Mutating a minibinder against a MaoC-like domain-containing protein

The target is a MaoC-like domain-containing protein from the Parcubacteria group.

Target sequence: MRYHGRYFEEFTQGQEFSPPPFSISKREMEEFGRLTGDQNPLHTDAEFCRTEGLFRLPVVHGMATLSFAMGLADKAGVFRGTCLAFAGAQVRFLAPVYPGYALWAKLTVQEVVDLKDKPYGLVNFHLVVEDATKRVLEATLGILVARRAAALKMGKGPDDPAPPRTDMPMWGHAMTGDPT

Starting binder sequence: NKEFDKEFDKYIKLFEKNQNSKGSINKEIFLKIILKLYKKFYGDSADSEKIKRRFSAYFDLKTKGKSEMSKATFAEILAAELAGILPDIELKNQ

Folding the sequences together gives this model.
Amino acid sequence: MRYHGRYFEEFTQGQEFSPPPFSISKREMEEFGRLTGDQNPLHTDAEFCRTEGLFRLPVVHGMATLSFAMGLADKAGVFRGTCLAFAGAQVRFLAPVYPGYALWAKLTVQEVVDLKDKPYGLVNFHLVVEDATKRVLEATLGILVARRAAALKMGKGPDDPAPPRTDMPMWGHAMTGDPT
Amino acid sequence: NKEFDKEFDKYIKLFEKNQNSKGSINKEIFLKIILKLYKKFYGDSADSEKIKRRFSAYFDLKTKGKSEMSKATFAEILAAELAGILPDIELKNQ
Repeated sequence: MRYHGRYFEEFTQGQEFSPPPFSISKREMEEFGRLTGDQNPLHTDAEFCRTEGLFRLPVVHGMATLSFAMGLADKAGVFRGTCLAFAGAQVRFLAPVYPGYALWAKLTVQEVVDLKDKPYGLVNFHLVVEDATKRVLEATLGILVARRAAALKMGKGPDDPAPPRTDMPMWGHAMTGDPT
Repeated sequence: NKEFDKEFDKYIKLFEKNQNSKGSINKEIFLKIILKLYKKFYGDSADSEKIKRRFSAYFDLKTKGKSEMSKATFAEILAAELAGILPDIELKNQ
């Protein structure tokens, strides 16, 4: 049985995906910093955070939080194999995220745009990530999603199962402001 | 941070007061402790039903679906939550 995400025709406005909770460990935060080269003292230096920063402790990279949540959405199969491209994103970082902090996310289909002559359509998602008391990240994500007919033409199975329908992982925290 | 250590020790002792013979707690006890923590710092603005639902799922994540949570796992969660709660409360008081 081949596994694939939802085709464009399978998304409707108002549809919600609420993945299991997640957190980003201190080790994962450190690995992200090493991998990307983002070693800003906002993320790495507790003394800097106490004396010069806006927050008392090092915070998770906003881009790391967003990246982890996108990976969880793919793992949950919302658009695995049917996401052809990301068409755009707007992200607001609303509150700091600390390593190990419990997070909950919700992805909502905000708009479905039929691109008529294209082998894909545009799905605009609204993403909210919260901690226990408040929103920490809010985003809109435009995704080009394959049509079922285009996938059949390319030899993909017409009845490949859609992913489980109820839950999706979400994304992350404030960008540091470091342009590296 | 002296306030962090004070609060951490308080809730660790609450865990120890409620642990079973294996040194673990179940989900019901975990949720009671977490609610007490959030009510302490956020009062009526802490949505008890939302917190219970969300941390019930978080318990399942952290225990990998087991019915009991070790002291080590609880301590890890508590440290992380306090590290976020205390700065948040400090900023709100400014």

All structures and changes in binding described here are computed predictions, not measurements.

The first mutant of the starting binder is I51->V + A83->F. Binder I51, in helix 3, only grazes target A132, while A83, in helix 4, brushes target L57 and Y98. The mutant is predicted to bind much worse. V51 stays at the margin and F83 packs against target L57, but binder Y58 loses its packing with target S23 and its hydrogen bond to the G100 backbone. The added ring may nudge the binder out of place, though the effects of the two mutations cannot be separated. The starting sequence remains the working design.

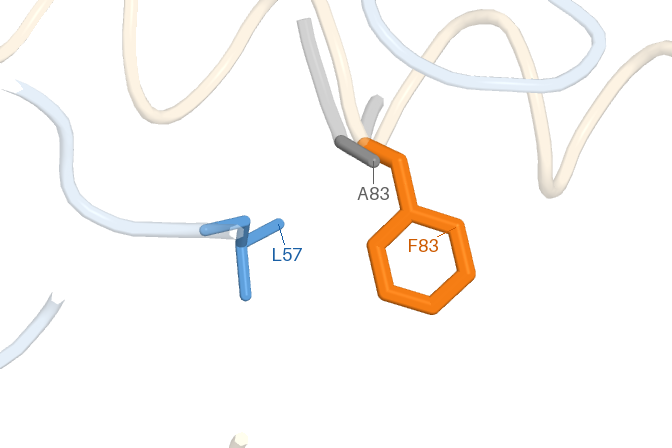
A83->F beside target L57, with the old side chain gray, the new one orange and target residues blue. Throughout, dashed lines are the polar contacts of just the one model drawn; the discussion ignores those that don't recur across predictions.

E81->Y replaces a helix 4 glutamate that lies against target Y101 and hydrogen-bonds to the A102 backbone. Predicted binding is greatly reduced. Tyrosine keeps those contacts, but elsewhere binder Y42 leaves target T133, binder F55 leaves target A102, and binder R54 trades its backbone hydrogen bond with target W104 for one to the D131 backbone. Making room for the ring probably disturbs the wider fit.

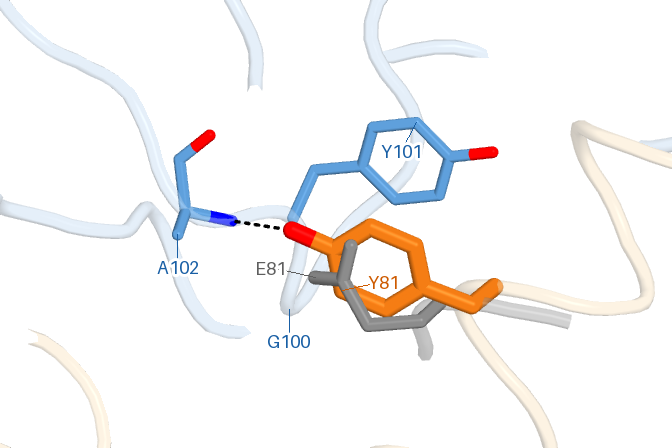
E81->Y with target G100, Y101 and A102.

Next comes R54->V + P87->Y. Binder R54, in helix 3, packs against target W104 and E130, with a backbone hydrogen bond to the former and a salt bridge to the latter. P87, in helix 4, rests on target R56 and Y98. This mutant is predicted to bind far worse, and its position on the target is uncertain. Valine has neither arginine's reach nor its charge, which is a plausible cause, but the bulky tyrosine could also contribute.

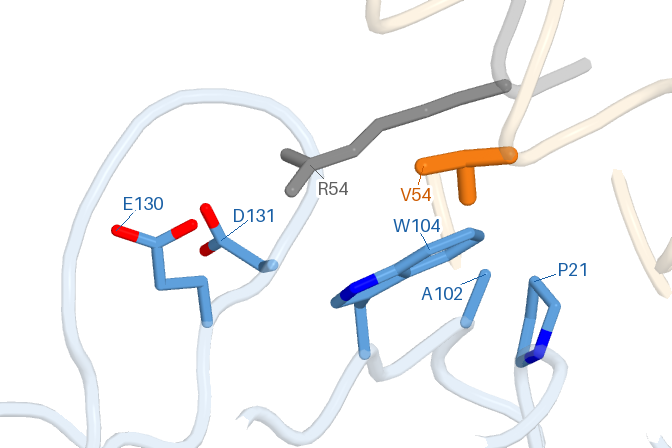
R54->V with nearby target residues, including W104, E130 and D131.

D88->R + E90->Q changes two acidic residues in helix 4, which form salt bridges with target K134 and R56, respectively. Predicted binding falls sharply, and no reliable bound arrangement emerges. The likely reason is electrostatic: the pair removes negative charges that complement the target and puts a positive one near its lysine.

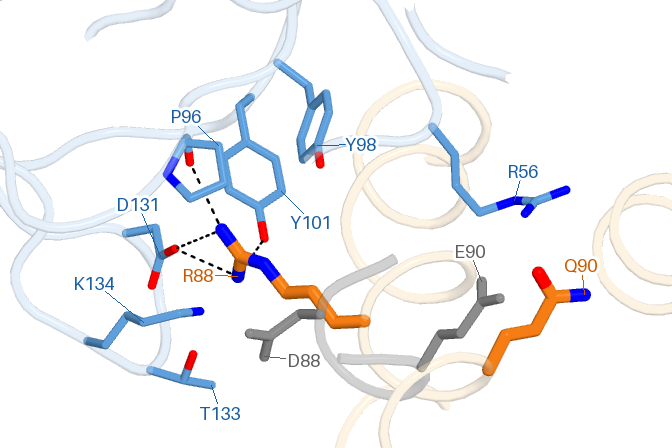
D88->R + E90->Q with target residues including R56, Y98 and K134.

Y58->W enlarges a helix 3 ring that sits against target P21, S23 and A102 and hydrogen-bonds to S23 and the G100 backbone. The mutant is predicted to bind worse. Tryptophan keeps the packing and reaches target F22, but the hydrogen bonds disappear. Binder F55 also loses target A102, and binder P87 loses target R56. The extra surface apparently does not make up for tyrosine's hydroxyl and fit.

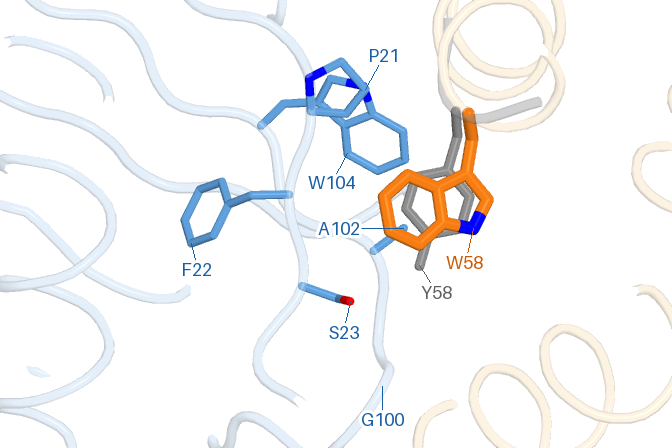
Y58->W among target P21, F22, S23, G100, A102 and W104.

N26->S + P87->A pairs a binder loop residue that has no lasting target contact with the proline on target R56 and Y98. Predicted binding improves, and this becomes the working design. S26 still makes no stable contact, while A87 settles against target L57 and Y98, and binder L91 now meets target F55 and P96. Proline tends to distort helices, so alanine may let the end of helix 4 lie better along the target, although neither mutation is tested alone.

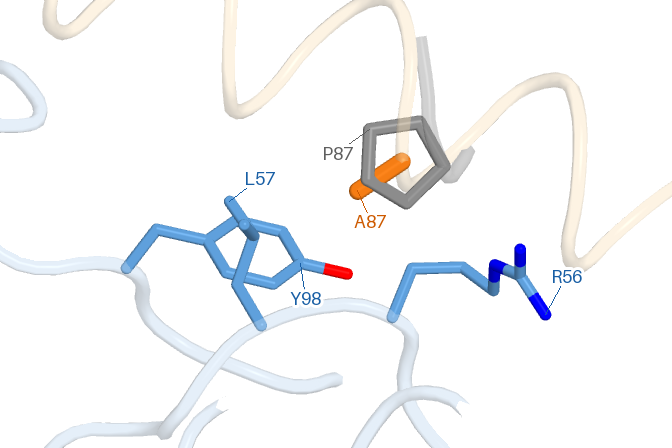
P87->A with target R56, L57 and Y98.

On this background, Y58->L + D88->I replaces the tyrosine, which still contacts target P21 and A102 and hydrogen-bonds to S23, and the aspartate paired with target K134. The mutant is predicted to bind much worse and cannot be placed with confidence. These hydrocarbon side chains can supply neither the hydrogen bond nor the salt bridge, which may explain the loss.

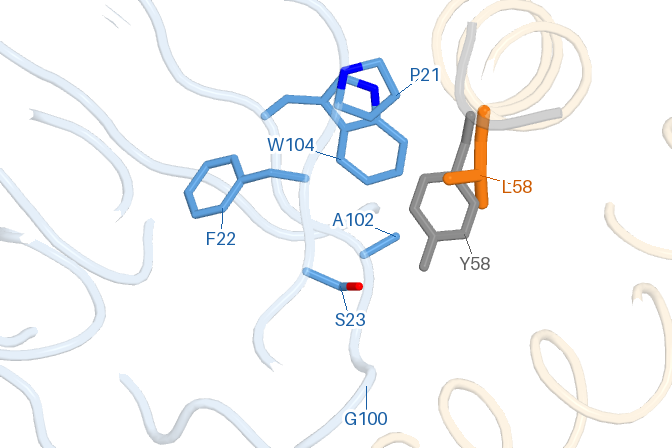
Y58->L with target residues including P21, S23 and A102.

Y58->F + A80->L removes the hydroxyl that bonds to target S23 and enlarges a helix 4 alanine lying against target G100. Predicted binding is greatly reduced, with no dependable structure of the complex. A glycine lets a partner come very close to the backbone, so leucine may be too large here. The missing hydroxyl could matter as well.

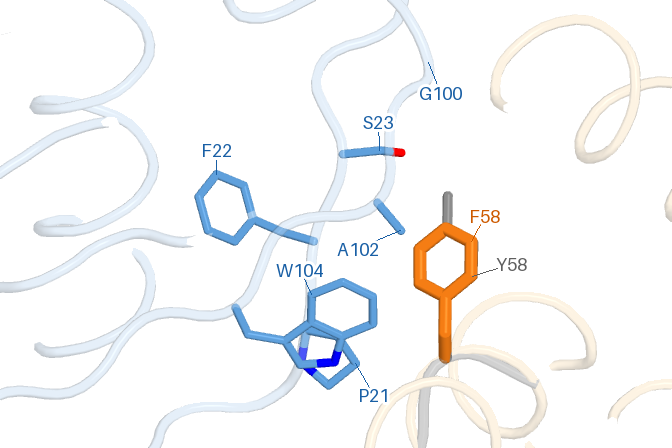
Y58->F, laid onto the earlier design's pose, near target P21, S23, G100 and A102.

A80->R changes only that alanine facing target G100. This mutant is predicted to bind far worse, and its placement is again unresolved. Together with the leucine result, this suggests that the site has little room for a large side chain, whether charged or hydrophobic.

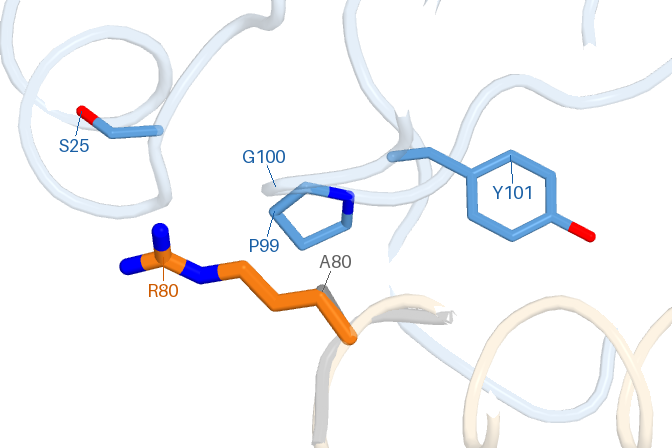
A80->R, laid onto the earlier design's pose, with target S25, P99, G100 and Y101.

Y58->W + L91->K alters the tyrosine on target P21, S23 and A102 and the helix 4 leucine on target F55 and P96. Predicted binding drops steeply, leaving no trustworthy contacts to inspect. Y58->W alone has a milder effect on the starting binder, so placing a charged lysine against a hydrophobic patch probably adds to the cost.

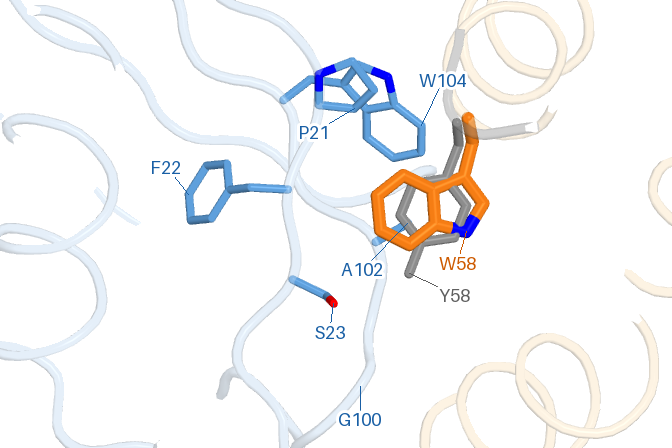
Y58->W with target residues including P21, F22 and S23.

D88->I now appears alone, replacing the salt-bridge partner of target K134. The mutant is predicted to bind worse. Isoleucine finds target Y98 and Y101, but the salt bridge is gone and binder L91 slips off target P96. The new hydrophobic contact seems a poor exchange for the charge pair. The larger drop with Y58->L + D88->I implies that leucine at 58 does harm of its own.

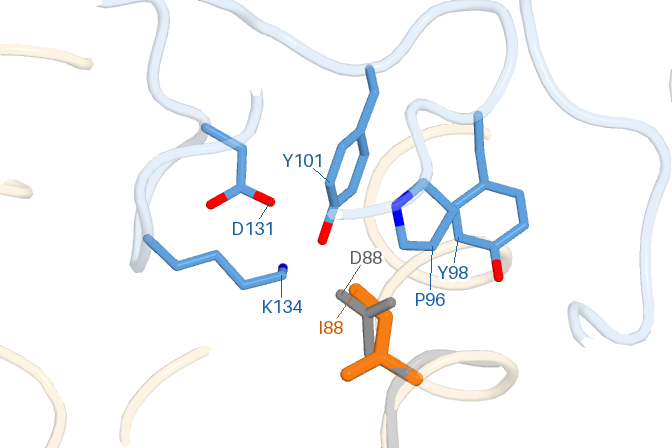
D88->I with target P96, Y98, Y101, D131 and K134.

In F55->L + A87->F, the binder's helix 3 phenylalanine starts against target A102, W104 and A132, and its alanine against target L57 and Y98. Predicted binding is reduced. L55 only skims target A132, while F87 reaches target L54, F55 and P96. The whole binder shifts, bringing its F4 onto target R56 but losing contacts that include its R54 backbone hydrogen bond to target W104. Removing bulk at one site and adding it at another may tilt the helices.

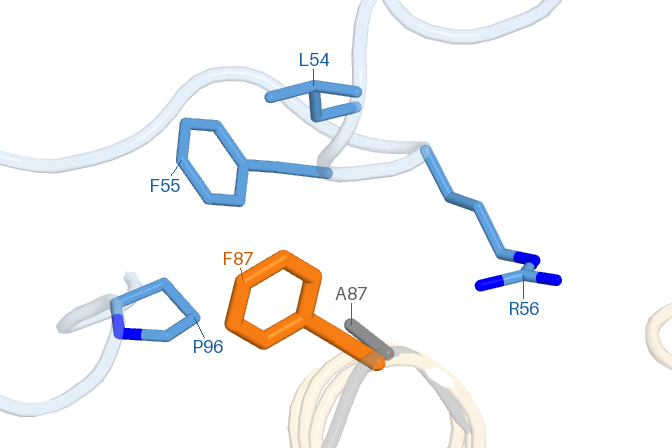
A87->F, with the old binder laid onto the new pose, beside target L54, F55, R56 and P96.

Y42->V + A57->E changes a helix 2 residue touching target T133 and a helix 3 residue touching target P21. The mutant is predicted to bind better, and both mutations join the working design. V42 and E57 preserve those contacts, E57 adds a hydrogen bond to target W104, and binder D88 now packs against target Y98. Glutamate can accept a hydrogen bond from tryptophan's ring NH, which may help, but the smaller residue at 42 could share the credit.

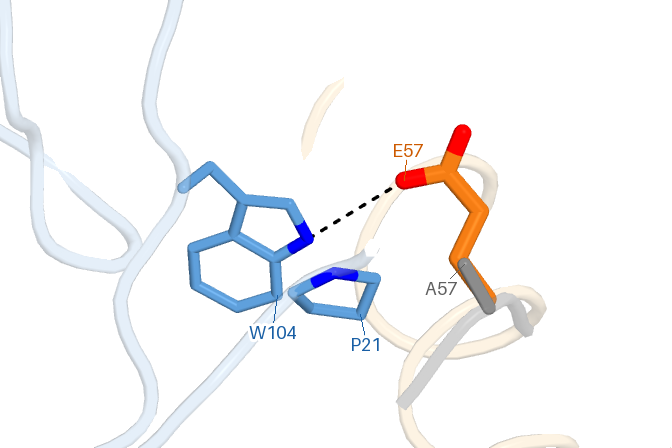
A57->E with target P21 and W104.

E57->Y + E90->D replaces that glutamate at target P21 and W104 and shortens the one that packs and pairs with target R56. Predicted binding is much reduced. Y57 lies on target P20 and P21 without the hydrogen bond, and D90 touches target R56 without the salt bridge. Either loss could be responsible. Aspartate keeps the charge but seems too short to put it in the same place.

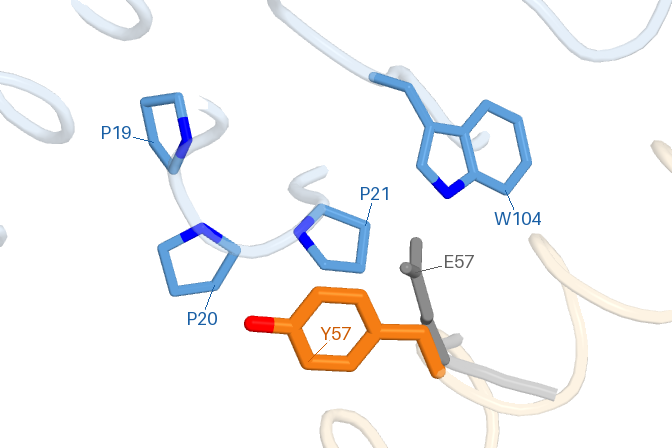
E57->Y with target P19, P20, P21 and W104.

F55->L, on its own, removes the binder ring that contacts target A102, W104 and A132. The mutant is predicted to bind worse. Leucine holds no consistent contact, binder R54 loses its backbone hydrogen bond to target W104, and binder Y58 loses its bond to target S23. Binder E57 and Y58 gain packing with target W104, but apparently cannot substitute for the broad, flat phenylalanine.

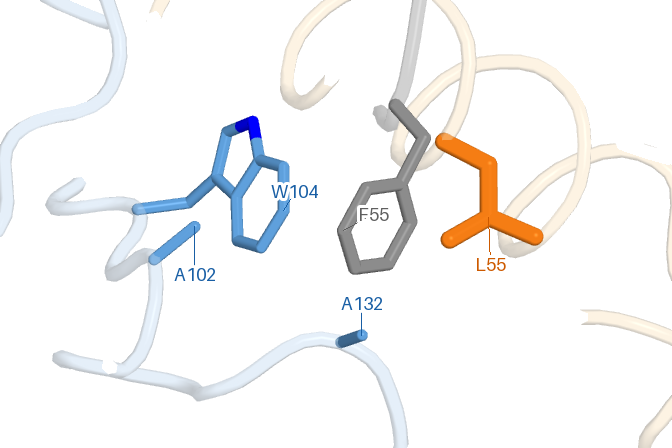
F55->L with target A102, W104 and A132.

L61->V shortens a helix 3 side chain resting on target P21. Predicted binding is improved, and the working design takes on the valine. It keeps the contact with target P21, while binder A80 gains one with target Y101. A smaller residue may allow closer seating, though the local contacts do not explain the gain.

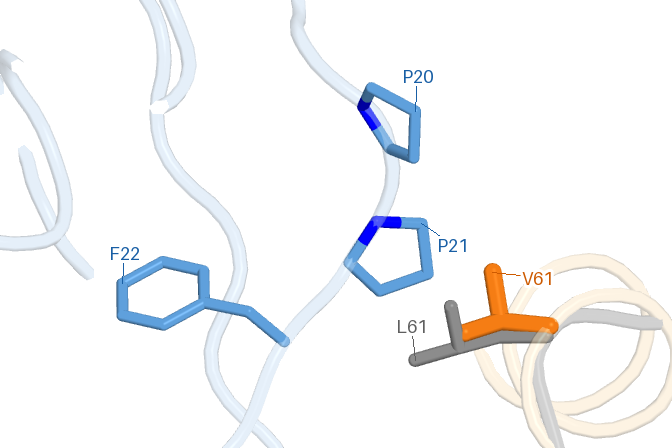
L61->V with target P20, P21 and F22.

F55->L is then made with V61 in place, where the phenylalanine still meets target A102, W104 and A132. Here the mutant is predicted to bind far worse. Leucine merely brushes target W104, binder Y38 loses target T133, and binder A80 loses target Y101. A close approach of like charges, binder D88 and target D131, also disappears, without rescuing the mutant. In every background tried, leucine seems unable to fill the ring's place.

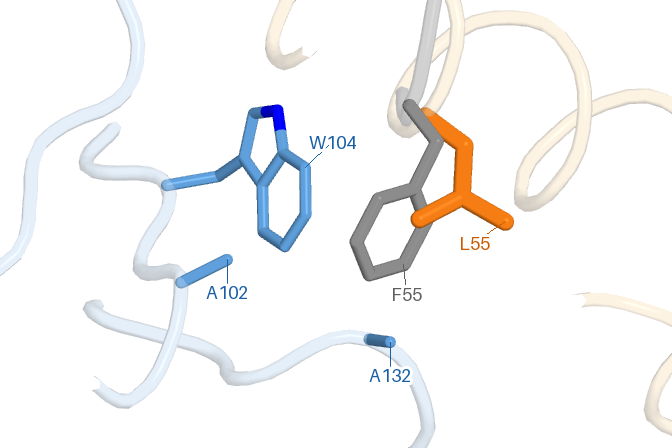
F55->L in the V61 background, beside target A102, W104 and A132.

The best design carries N26->S + Y42->V + A57->E + L61->V + P87->A. It is predicted to bind far better than the start, and its interface is modelled with confidence.

Final binder sequence: NKEFDKEFDKYIKLFEKNQNSKGSISKEIFLKIILKLYKKFVGDSADSEKIKRRFSEYFDVKTKGKSEMSKATFAEILAAELAGILADIELKNQ

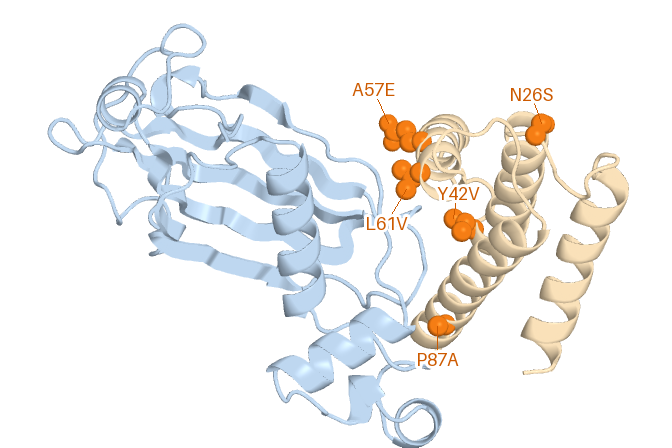
The final complex, with the target pale blue, the binder pale orange and side chains that differ from the start as orange spheres.

The predictions favor an interface carried by binder helices 3 and 4. In helix 3, they favor phenylalanine at 55 against target A102, W104 and A132, and tyrosine at 58 to cover target P21 and hydrogen-bond to S23. Binder K50 and R54 supply positive charge for target E130. Valine at 61 and glutamate at 57 suit the edge by target P21, although the glutamate's hydrogen bond to target W104 is absent from the final model. From helix 2, Y38 and V42 add packing around target T133.

In helix 4, the favored residues are alanines at 80 and 87, facing target G100 and Y98, glutamate at 81 by target Y101 and A102, and a hydrophobic leucine at 91 on target F55 and P96. Acidic D88 and E90 complement target K134 and R56. The predictions argue against shrinking binder F55, replacing Y58, giving up the salt bridges, or adding bulk at 80 or 81. Large rings at 83 and 87 and a charge at 91 also look unpromising, though that evidence comes only from paired mutations.